A glutamate set between an isoleucine and a leucine on one strand stood out at this acid-rich site on the DUF3846 domain-containing protein of Mammaliicoccus sciuri.

Target sequence: MTQVILYDNKTRTFSQVIIPQRDVPYEFMCELLNCEMIELVSLTNDIDIFVDENGLLKEFTDINVLQDLKTGFQHQMTGKMLFVTADEEDGSTVGLSDEQVKYIIDNVVIKTVPAHLFL

Starting minibinder, 71 residues: MTYEIEGGYRIRPVPMGKKYNVEKLYPKSDRWLPIAQIPKEVVPEAIEILREEGPAGVIRFSRRVSELENQ

Backbone model:
């Protein structure tokens, strides 16, 4: 069983998604993110975040401000955010370990704010 | 400018961004999976690392670059 974490900017909640296979298919990630092309943003601890590559080109009503409290990393993204990792040997997108999930729970804060406040 | 690299890799600019995706082609699915993201300035070095160390090397490289940008 493979676990990934999805942040939904509309409900402002994290959820765990369980997948019955090792690899996370590209098409499934696009479905979760409601987009056609994805962009990778690296966090730490081998954790990657996928987002809609074209999110800033679309009409958006809010912006997610992500902060990693341990590293000081800060980033602004639009839309849903999907937390995964990669198998370095074959390049597959794979699910998070329990340690990586705990890292996200303990250290990642996301504040979703109305987009007009950022102009 | 997209850089095509032997072995099923490419380095492609992200729209509206200042960064480039390093992507791997999955032959069975015809999809280009992003495996790393780097600034334009280090694309030549990333190409050499990809050729010598494969995806593991370029992933480590991109994470080091990201750490420096966050300082």
């Amino acid at each position: 069983m493979t676990q990934v974490i999805l942040y939904d900017n509309k409900t402002r909640t994290f959820s765990q998604v369980i997948i019955p296979q090792r690899d996370v298919p590209y098409e499934f990630m696009c479905e979760l993110l409601n987009c056609e092309m994805i962009e990778l943003v690296s966090l730490t601890n081998d954790i990657d975040i996928f987002v809609d590559e074209n999110g800033l080109l679309k009409e958006f009503t809010d912006i997610n401000v992500l902060q990693d409290l341990k590293t000081g990393f800060q980033h602004q993204m639009t839309g849903k955010m999907l937390f995964v990792t990669a198998d370095e040997e074959d390049g597959s997108t794979v699910g998070l370990s329990d340690e990586q999930v705990k890292y996200i729970i303990d250290n990642v804060v996301i504040k979703t704010v109305p987009a007009h406040l950022f102009l | 400018m997209t850089y095509e690299i032997e072995g099923g890799y490419r380095i492609r600019p992200v729209p509206m961004g200042k960064k480039y995706n390093v992507e791997k082609l999955y032959p069975k699915s015809d999809r280009w999976l992003p495996i790393a993201q780097i600034p334009k300035e280090v694309v030549p070095e990333a190409i050499e690392i990809l050729r010598e160390e494969g995806p593991a090397g370029v992933i480590r490289f991109s994470r080091r670059v990201s750490e420096l940008e966050n300082q």

All structures and binding changes here were computed, not measured. Each variant was compared with the parent sequence, meaning the best design up to that point. Residues belong to the binder unless labelled as the target's.

The first variant had asparagine in place of Gln37, on strand 4. Basically, this pushed predicted binding sharply upward, and the edit was kept. The starting design could not be placed reliably, whereas Asn37 rested against target Leu40 and hydrogen-bonded to its backbone. An amide one methylene shorter probably fitted better beside that strand.

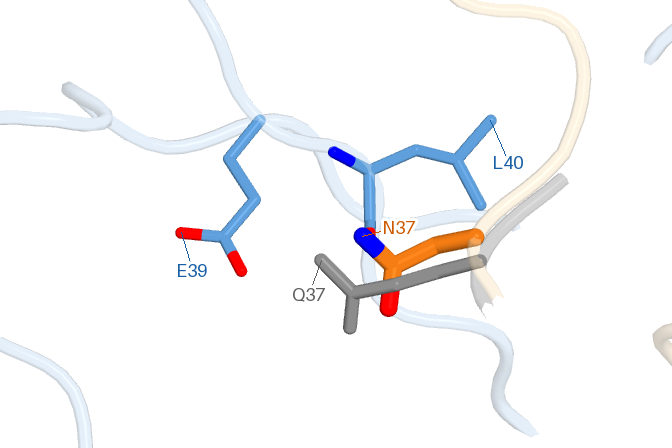
Asparagine (orange) in place of Gln37 (gray), with target Glu39 and Leu40 (blue). These views use one predicted model apiece and draw its polar contacts as dashes; the text follows the consensus of the predictions, so the two can differ.

With glutamate in place of Arg63 on helix 2, predicted affinity fell far below the parent sequence's. Arg63 had formed salt bridges with target Asp46 and Asp48 and hydrogen-bonded to the former's backbone. The variant had no dependable binding mode, plausibly because an acid now faced acids.

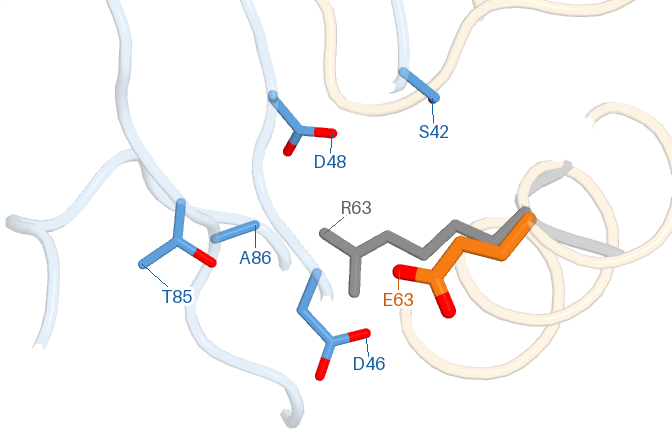
Glutamate in place of Arg63, overlaid on the earlier pose, with target Ser42, Asp46, Asp48, Thr85 and Ala86.

For leucine in place of Tyr26 plus serine in place of Arg31, both in loops, expected affinity was greatly improved, and both were carried forward. Tyr26 had lacked a consistent partner, while Leu26 grazed target Tyr26. Ser31 kept arginine's contact with that ring but gave up a salt bridge to target Glu27. These contacts hardly explained the gain, and neither edit could be credited alone.

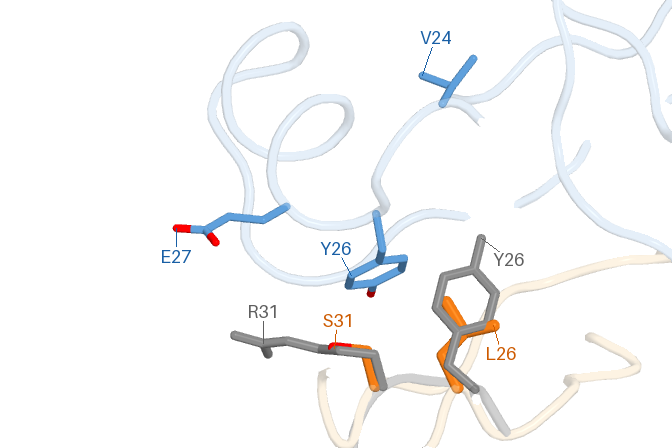
Leucine in place of Tyr26 and serine in place of Arg31, with target Val24, Tyr26 and Glu27.

Glutamate in place of Arg63, retried on the new parent sequence, drove modelled binding steeply downward. The binder sat differently, the salt bridges to target Asp46 and Asp48 were gone, and Glu63 found no lasting partner. Charge repulsion was again the likely cause.

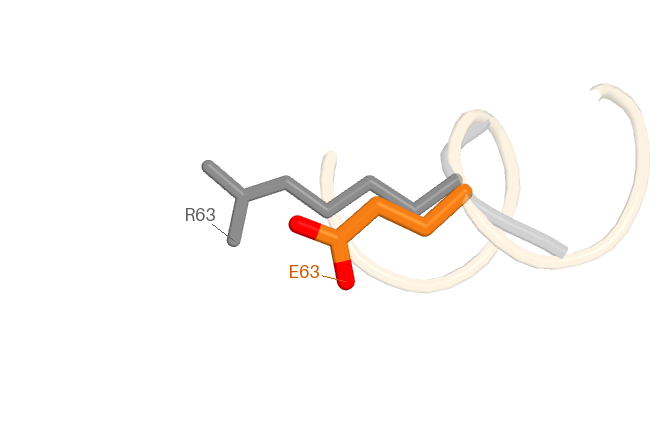
Glutamate in place of Arg63, with the old binder overlaid on the new pose.

The next variant carried isoleucine in place of Arg12 on strand 2 and glutamate in place of Ile35 on strand 4; predicted affinity decreased greatly. Arg12 had paired with target Glu53, Ile35 had lain against target Gly91, and no convincing complex emerged without them. Either removing a positive charge or adding a negative one could have hurt on so acidic a surface.

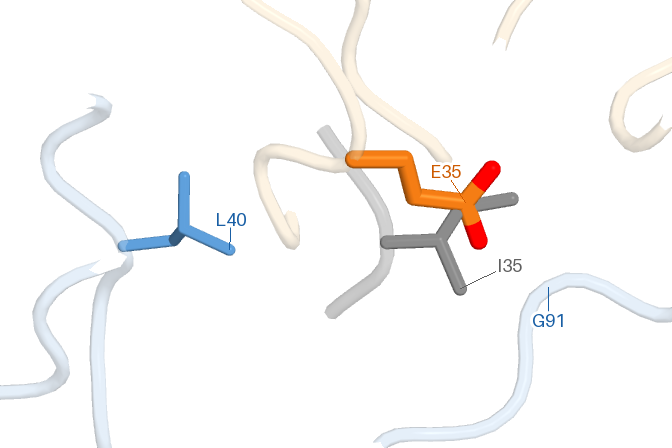
Glutamate in place of Ile35, with target Leu40 and Gly91.

Computed affinity for isoleucine in place of Asn21 on strand 3, with threonine in place of Leu33 on strand 4, was badly compromised. Asn21 had hydrogen-bonded to the backbone of target Ile38, which an isoleucine side chain cannot do, and Leu33 had touched target Ser92. The variant's placement was uncertain, and the two effects could not be separated.

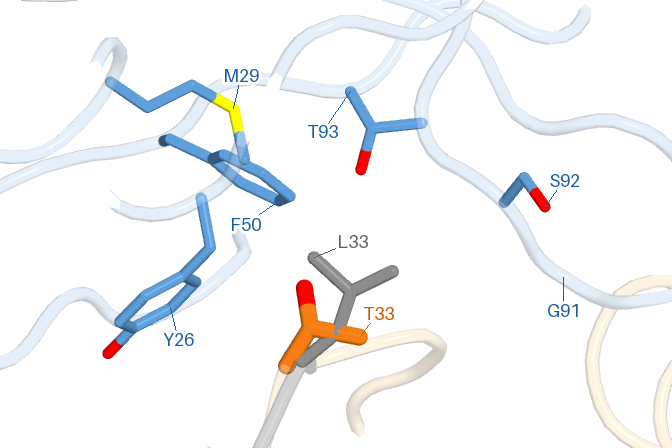
Threonine in place of Leu33, with target Tyr26, Met29, Phe50, Gly91, Ser92 and Thr93.

Basically, leucine in place of Ala36 on strand 4 pushed predicted binding far downward. Both side chains only brushed target Leu40, but other contacts shifted. Asn21 switched its hydrogen bond from target Ile38 to target Leu40, Pro15 left target Leu57, and Leu33 traded target Ser92 for target Tyr26. The bulk may have disturbed the binder's seating, though the contacts gave no clear explanation.

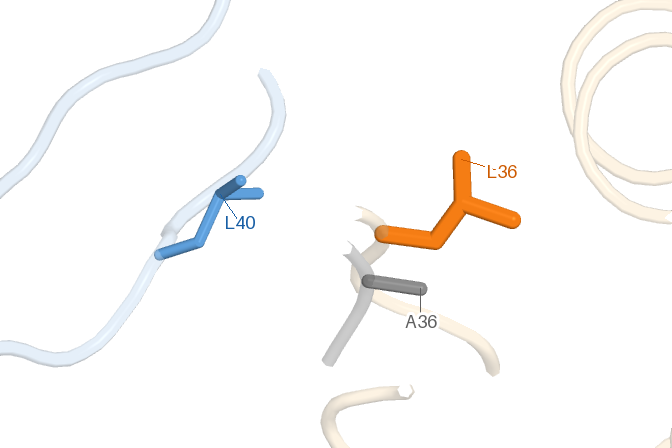
Leucine in place of Ala36, with target Leu40.

With leucine in place of Met16 in a loop and tyrosine in place of Ser62 on helix 2, expected affinity dropped far below the parent sequence's. Met16 had leaned on target Leu57, and Ser62 had just reached target Ser42. The variant lacked a reliable pose, perhaps through crowding by the ring or a poor fit of the branched leucine.

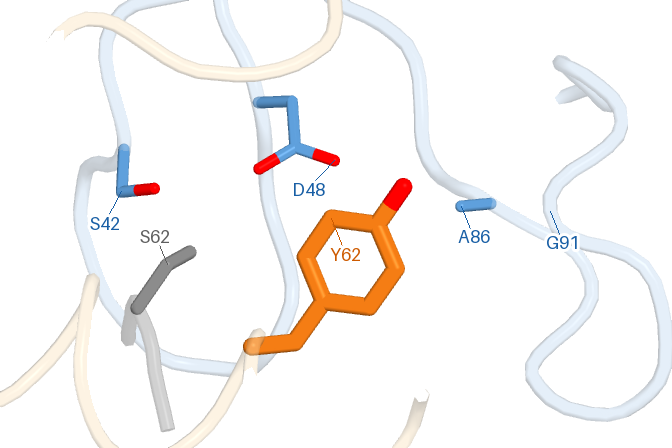
Tyrosine in place of Ser62, overlaid on the earlier pose, with target Ser42, Asp48, Ala86 and Gly91.

For alanine in place of the loop's Ser31 together with leucine in place of Ala36, modelled affinity was severely compromised. The original residues had met target Tyr26 and, faintly, target Leu40, but the variant could not be placed with confidence. Leu36 had already been costly alone, so this said little about Ala31.

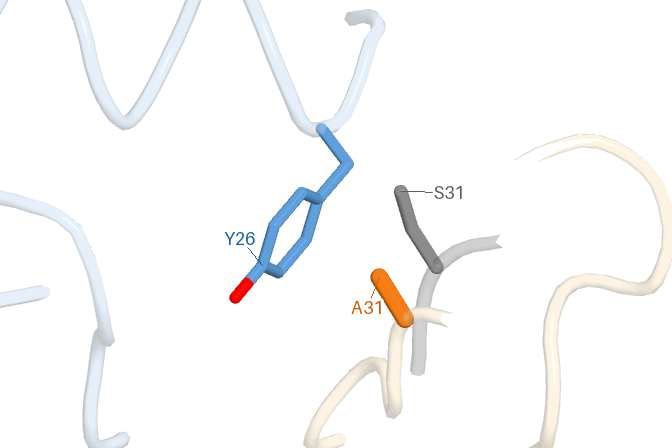
Alanine in place of Ser31, with target Tyr26.

Tyrosine in place of Trp32 on strand 4 moved predicted binding essentially nowhere, and the parent sequence stayed. Either ring only skimmed target Tyr26, which suggested that the interface cared little which of the two sat there.

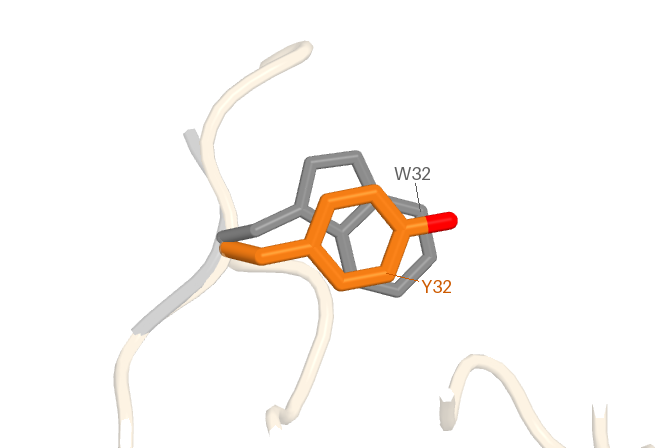
Tyrosine in place of Trp32.

Another variant put tyrosine in place of Pro55 on helix 2; computed affinity decreased steeply. Proline had rested on target Asp90. Tyrosine kept that contact, added a hydrogen bond to the same residue's backbone and reached target Gly91. However, Lys24 lost its own bond to the backbone of target Asp90, and contacts shifted around Pro15, Met16 and Asn21. The large ring apparently cost more than its new contacts repaid.

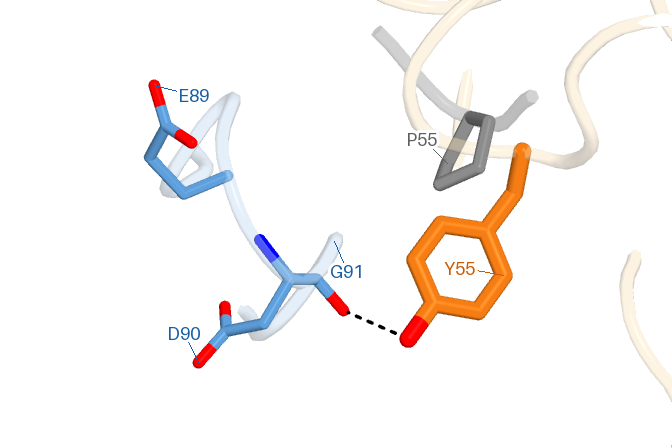
Tyrosine in place of Pro55, with target Glu89, Asp90 and Gly91.

Predicted affinity for lysine in place of Pro55 and threonine in place of Asn70, both on helix 2, was heavily compromised. The old residues had contacted target Asp90 and Phe73, respectively, and no trustworthy pose remained. Lysine might seem suited to an acidic target loop, but proline's compact rigidity may have mattered more. Thr70 could also have been responsible.

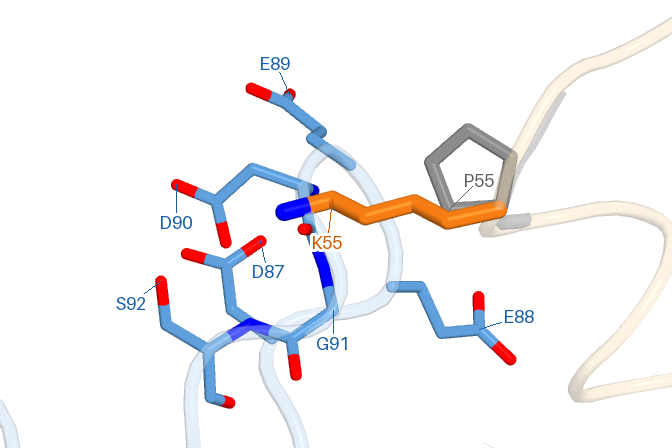
Lysine in place of Pro55, overlaid on the earlier pose, with target Asp87 through Ser92.

Basically, glutamate in place of Asn37 sent expected binding sharply downward. Asn37 had sat against target Leu40, and the variant had no well-defined placement. Glutamate is as long as the original glutamine, so excess length could explain both results, with negative charge a possible further burden.

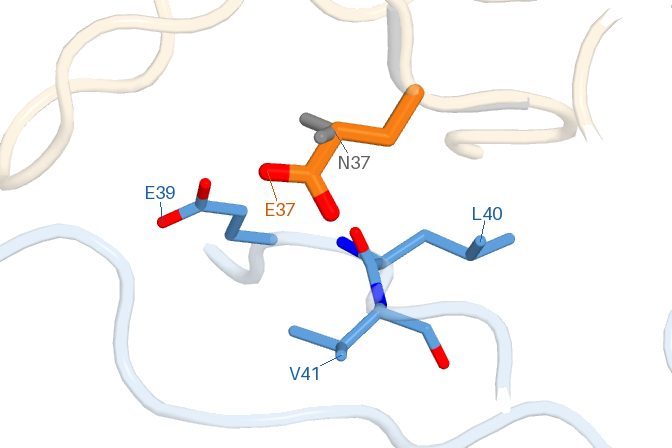
Glutamate in place of Asn37, overlaid on the earlier pose, with target Glu39, Leu40 and Val41.

With alanine in place of Val14 on strand 2, predicted affinity rose far above the parent sequence's, and the edit was kept. Both residues touched target Glu39, so the visible difference lay elsewhere. Met16 gained a hydrogen bond from its backbone to target Glu39 and settled against target Val51 and Gly55, while contacts with target Leu57, Ile38 and Ser92 were lost by Pro15, Asn21 and Leu33. The smaller side chain probably let the neighbouring loop sit closer.

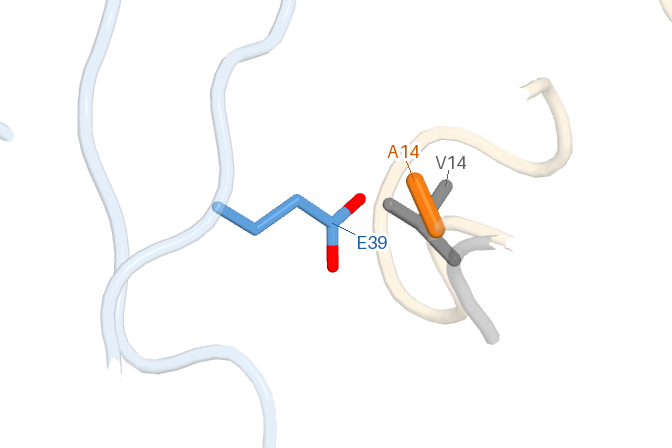
Alanine in place of Val14, with the old binder overlaid on the new pose beside target Glu39.

For tryptophan in place of Met16, modelled affinity was compromised. Methionine had nestled among target Val51, Gly55, Leu56, Met77 and Thr78. Tryptophan kept these partners and the backbone bonds to target Glu39 and His75, even adding a hydrogen bond to the backbone of target Asp52. But Pro15 left target Glu53, and Asn37 lost its bond to the backbone of target Ser42. The rigid indole may have nudged the binder out of position.

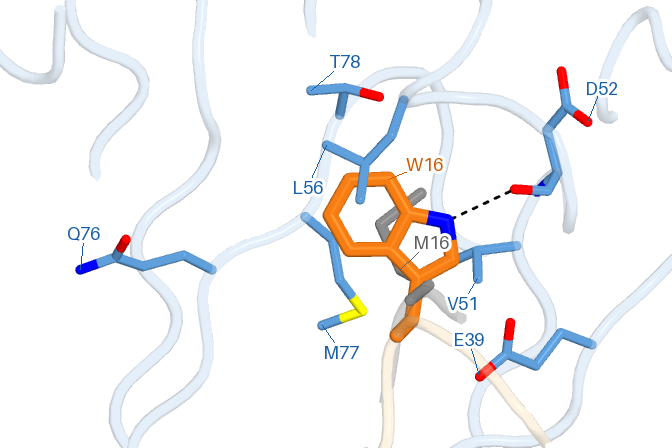
Tryptophan in place of Met16, with target Glu39, Val51, Asp52, Leu56, Gln76, Met77 and Thr78.

Tyrosine in place of Pro15, in the same loop, pushed predicted binding a long way downward. Proline had lain against target Glu53. Tyr15 instead touched target His75 and hydrogen-bonded with target Glu39 and Gln76, while Met16 lost its hold on target Glu39, Val51 and Gly55. The loop seemed to have rearranged at methionine's expense.

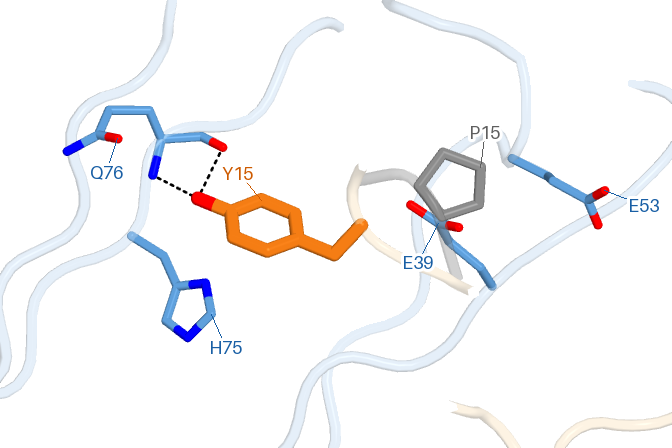
Tyrosine in place of Pro15, with target Glu39, Glu53, His75 and Gln76.

A further variant had glutamate in place of Met16; computed affinity decreased greatly. The backbone bonds survived and Glu16 hydrogen-bonded to target Thr78, but packing against target Val51 and Gly55 disappeared, as did the bond from Lys24 to target Asp90. A carboxylate in a largely nonpolar patch, close to target Glu39, likely paid for both lost hydration and repulsion.

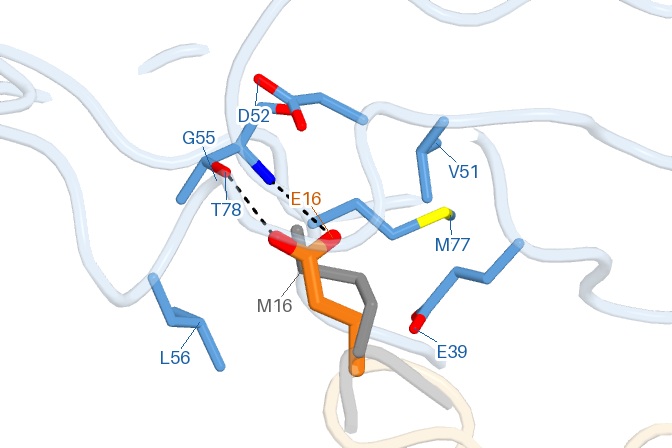
Glutamate in place of Met16, with target Glu39, Val51, Asp52, Gly55, Leu56, Met77 and Thr78.

The best design overall combined Ala14, Leu26, Ser31 and Asn37. It had a confidently modelled interface and far better predicted binding than the start.

Final sequence: MTYEIEGGYRIRPAPMGKKYNVEKLLPKSDSWLPIANIPKEVVPEAIEILREEGPAGVIRFSRRVSELENQ

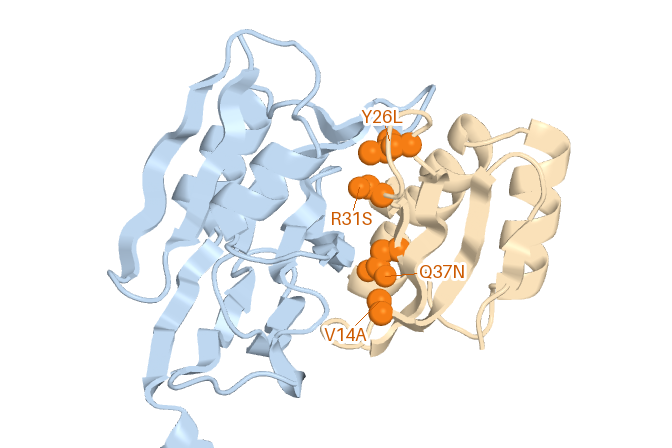
The whole final complex, with the target pale blue, the binder pale orange and side chains that differ from the start as orange spheres.

Overall, the predictions favored a flexible, nonpolar methionine at binder position 16 against target Val51, Gly55, Leu56 and Met77, preceded by a small alanine at 14 and proline at 15. Along target Leu40 and Ser42 they favored short amides able to bond to backbone, most clearly Asn37 and probably Asn21. On helix 2 they preferred compact Pro55 beside target Asp90 and positive Arg63, which finally paired with target Glu88. Leu26 and Ser31 were favored as a pair at target Tyr26, while Leu33, Pro34 and Ile35 supplied nonpolar packing and Arg12 a salt bridge.

The predictions argued against glutamate at 16, 37 or 63, and against extra bulk at 14, 15, 16, 36 or 55, even where the larger side chain made more contacts of its own.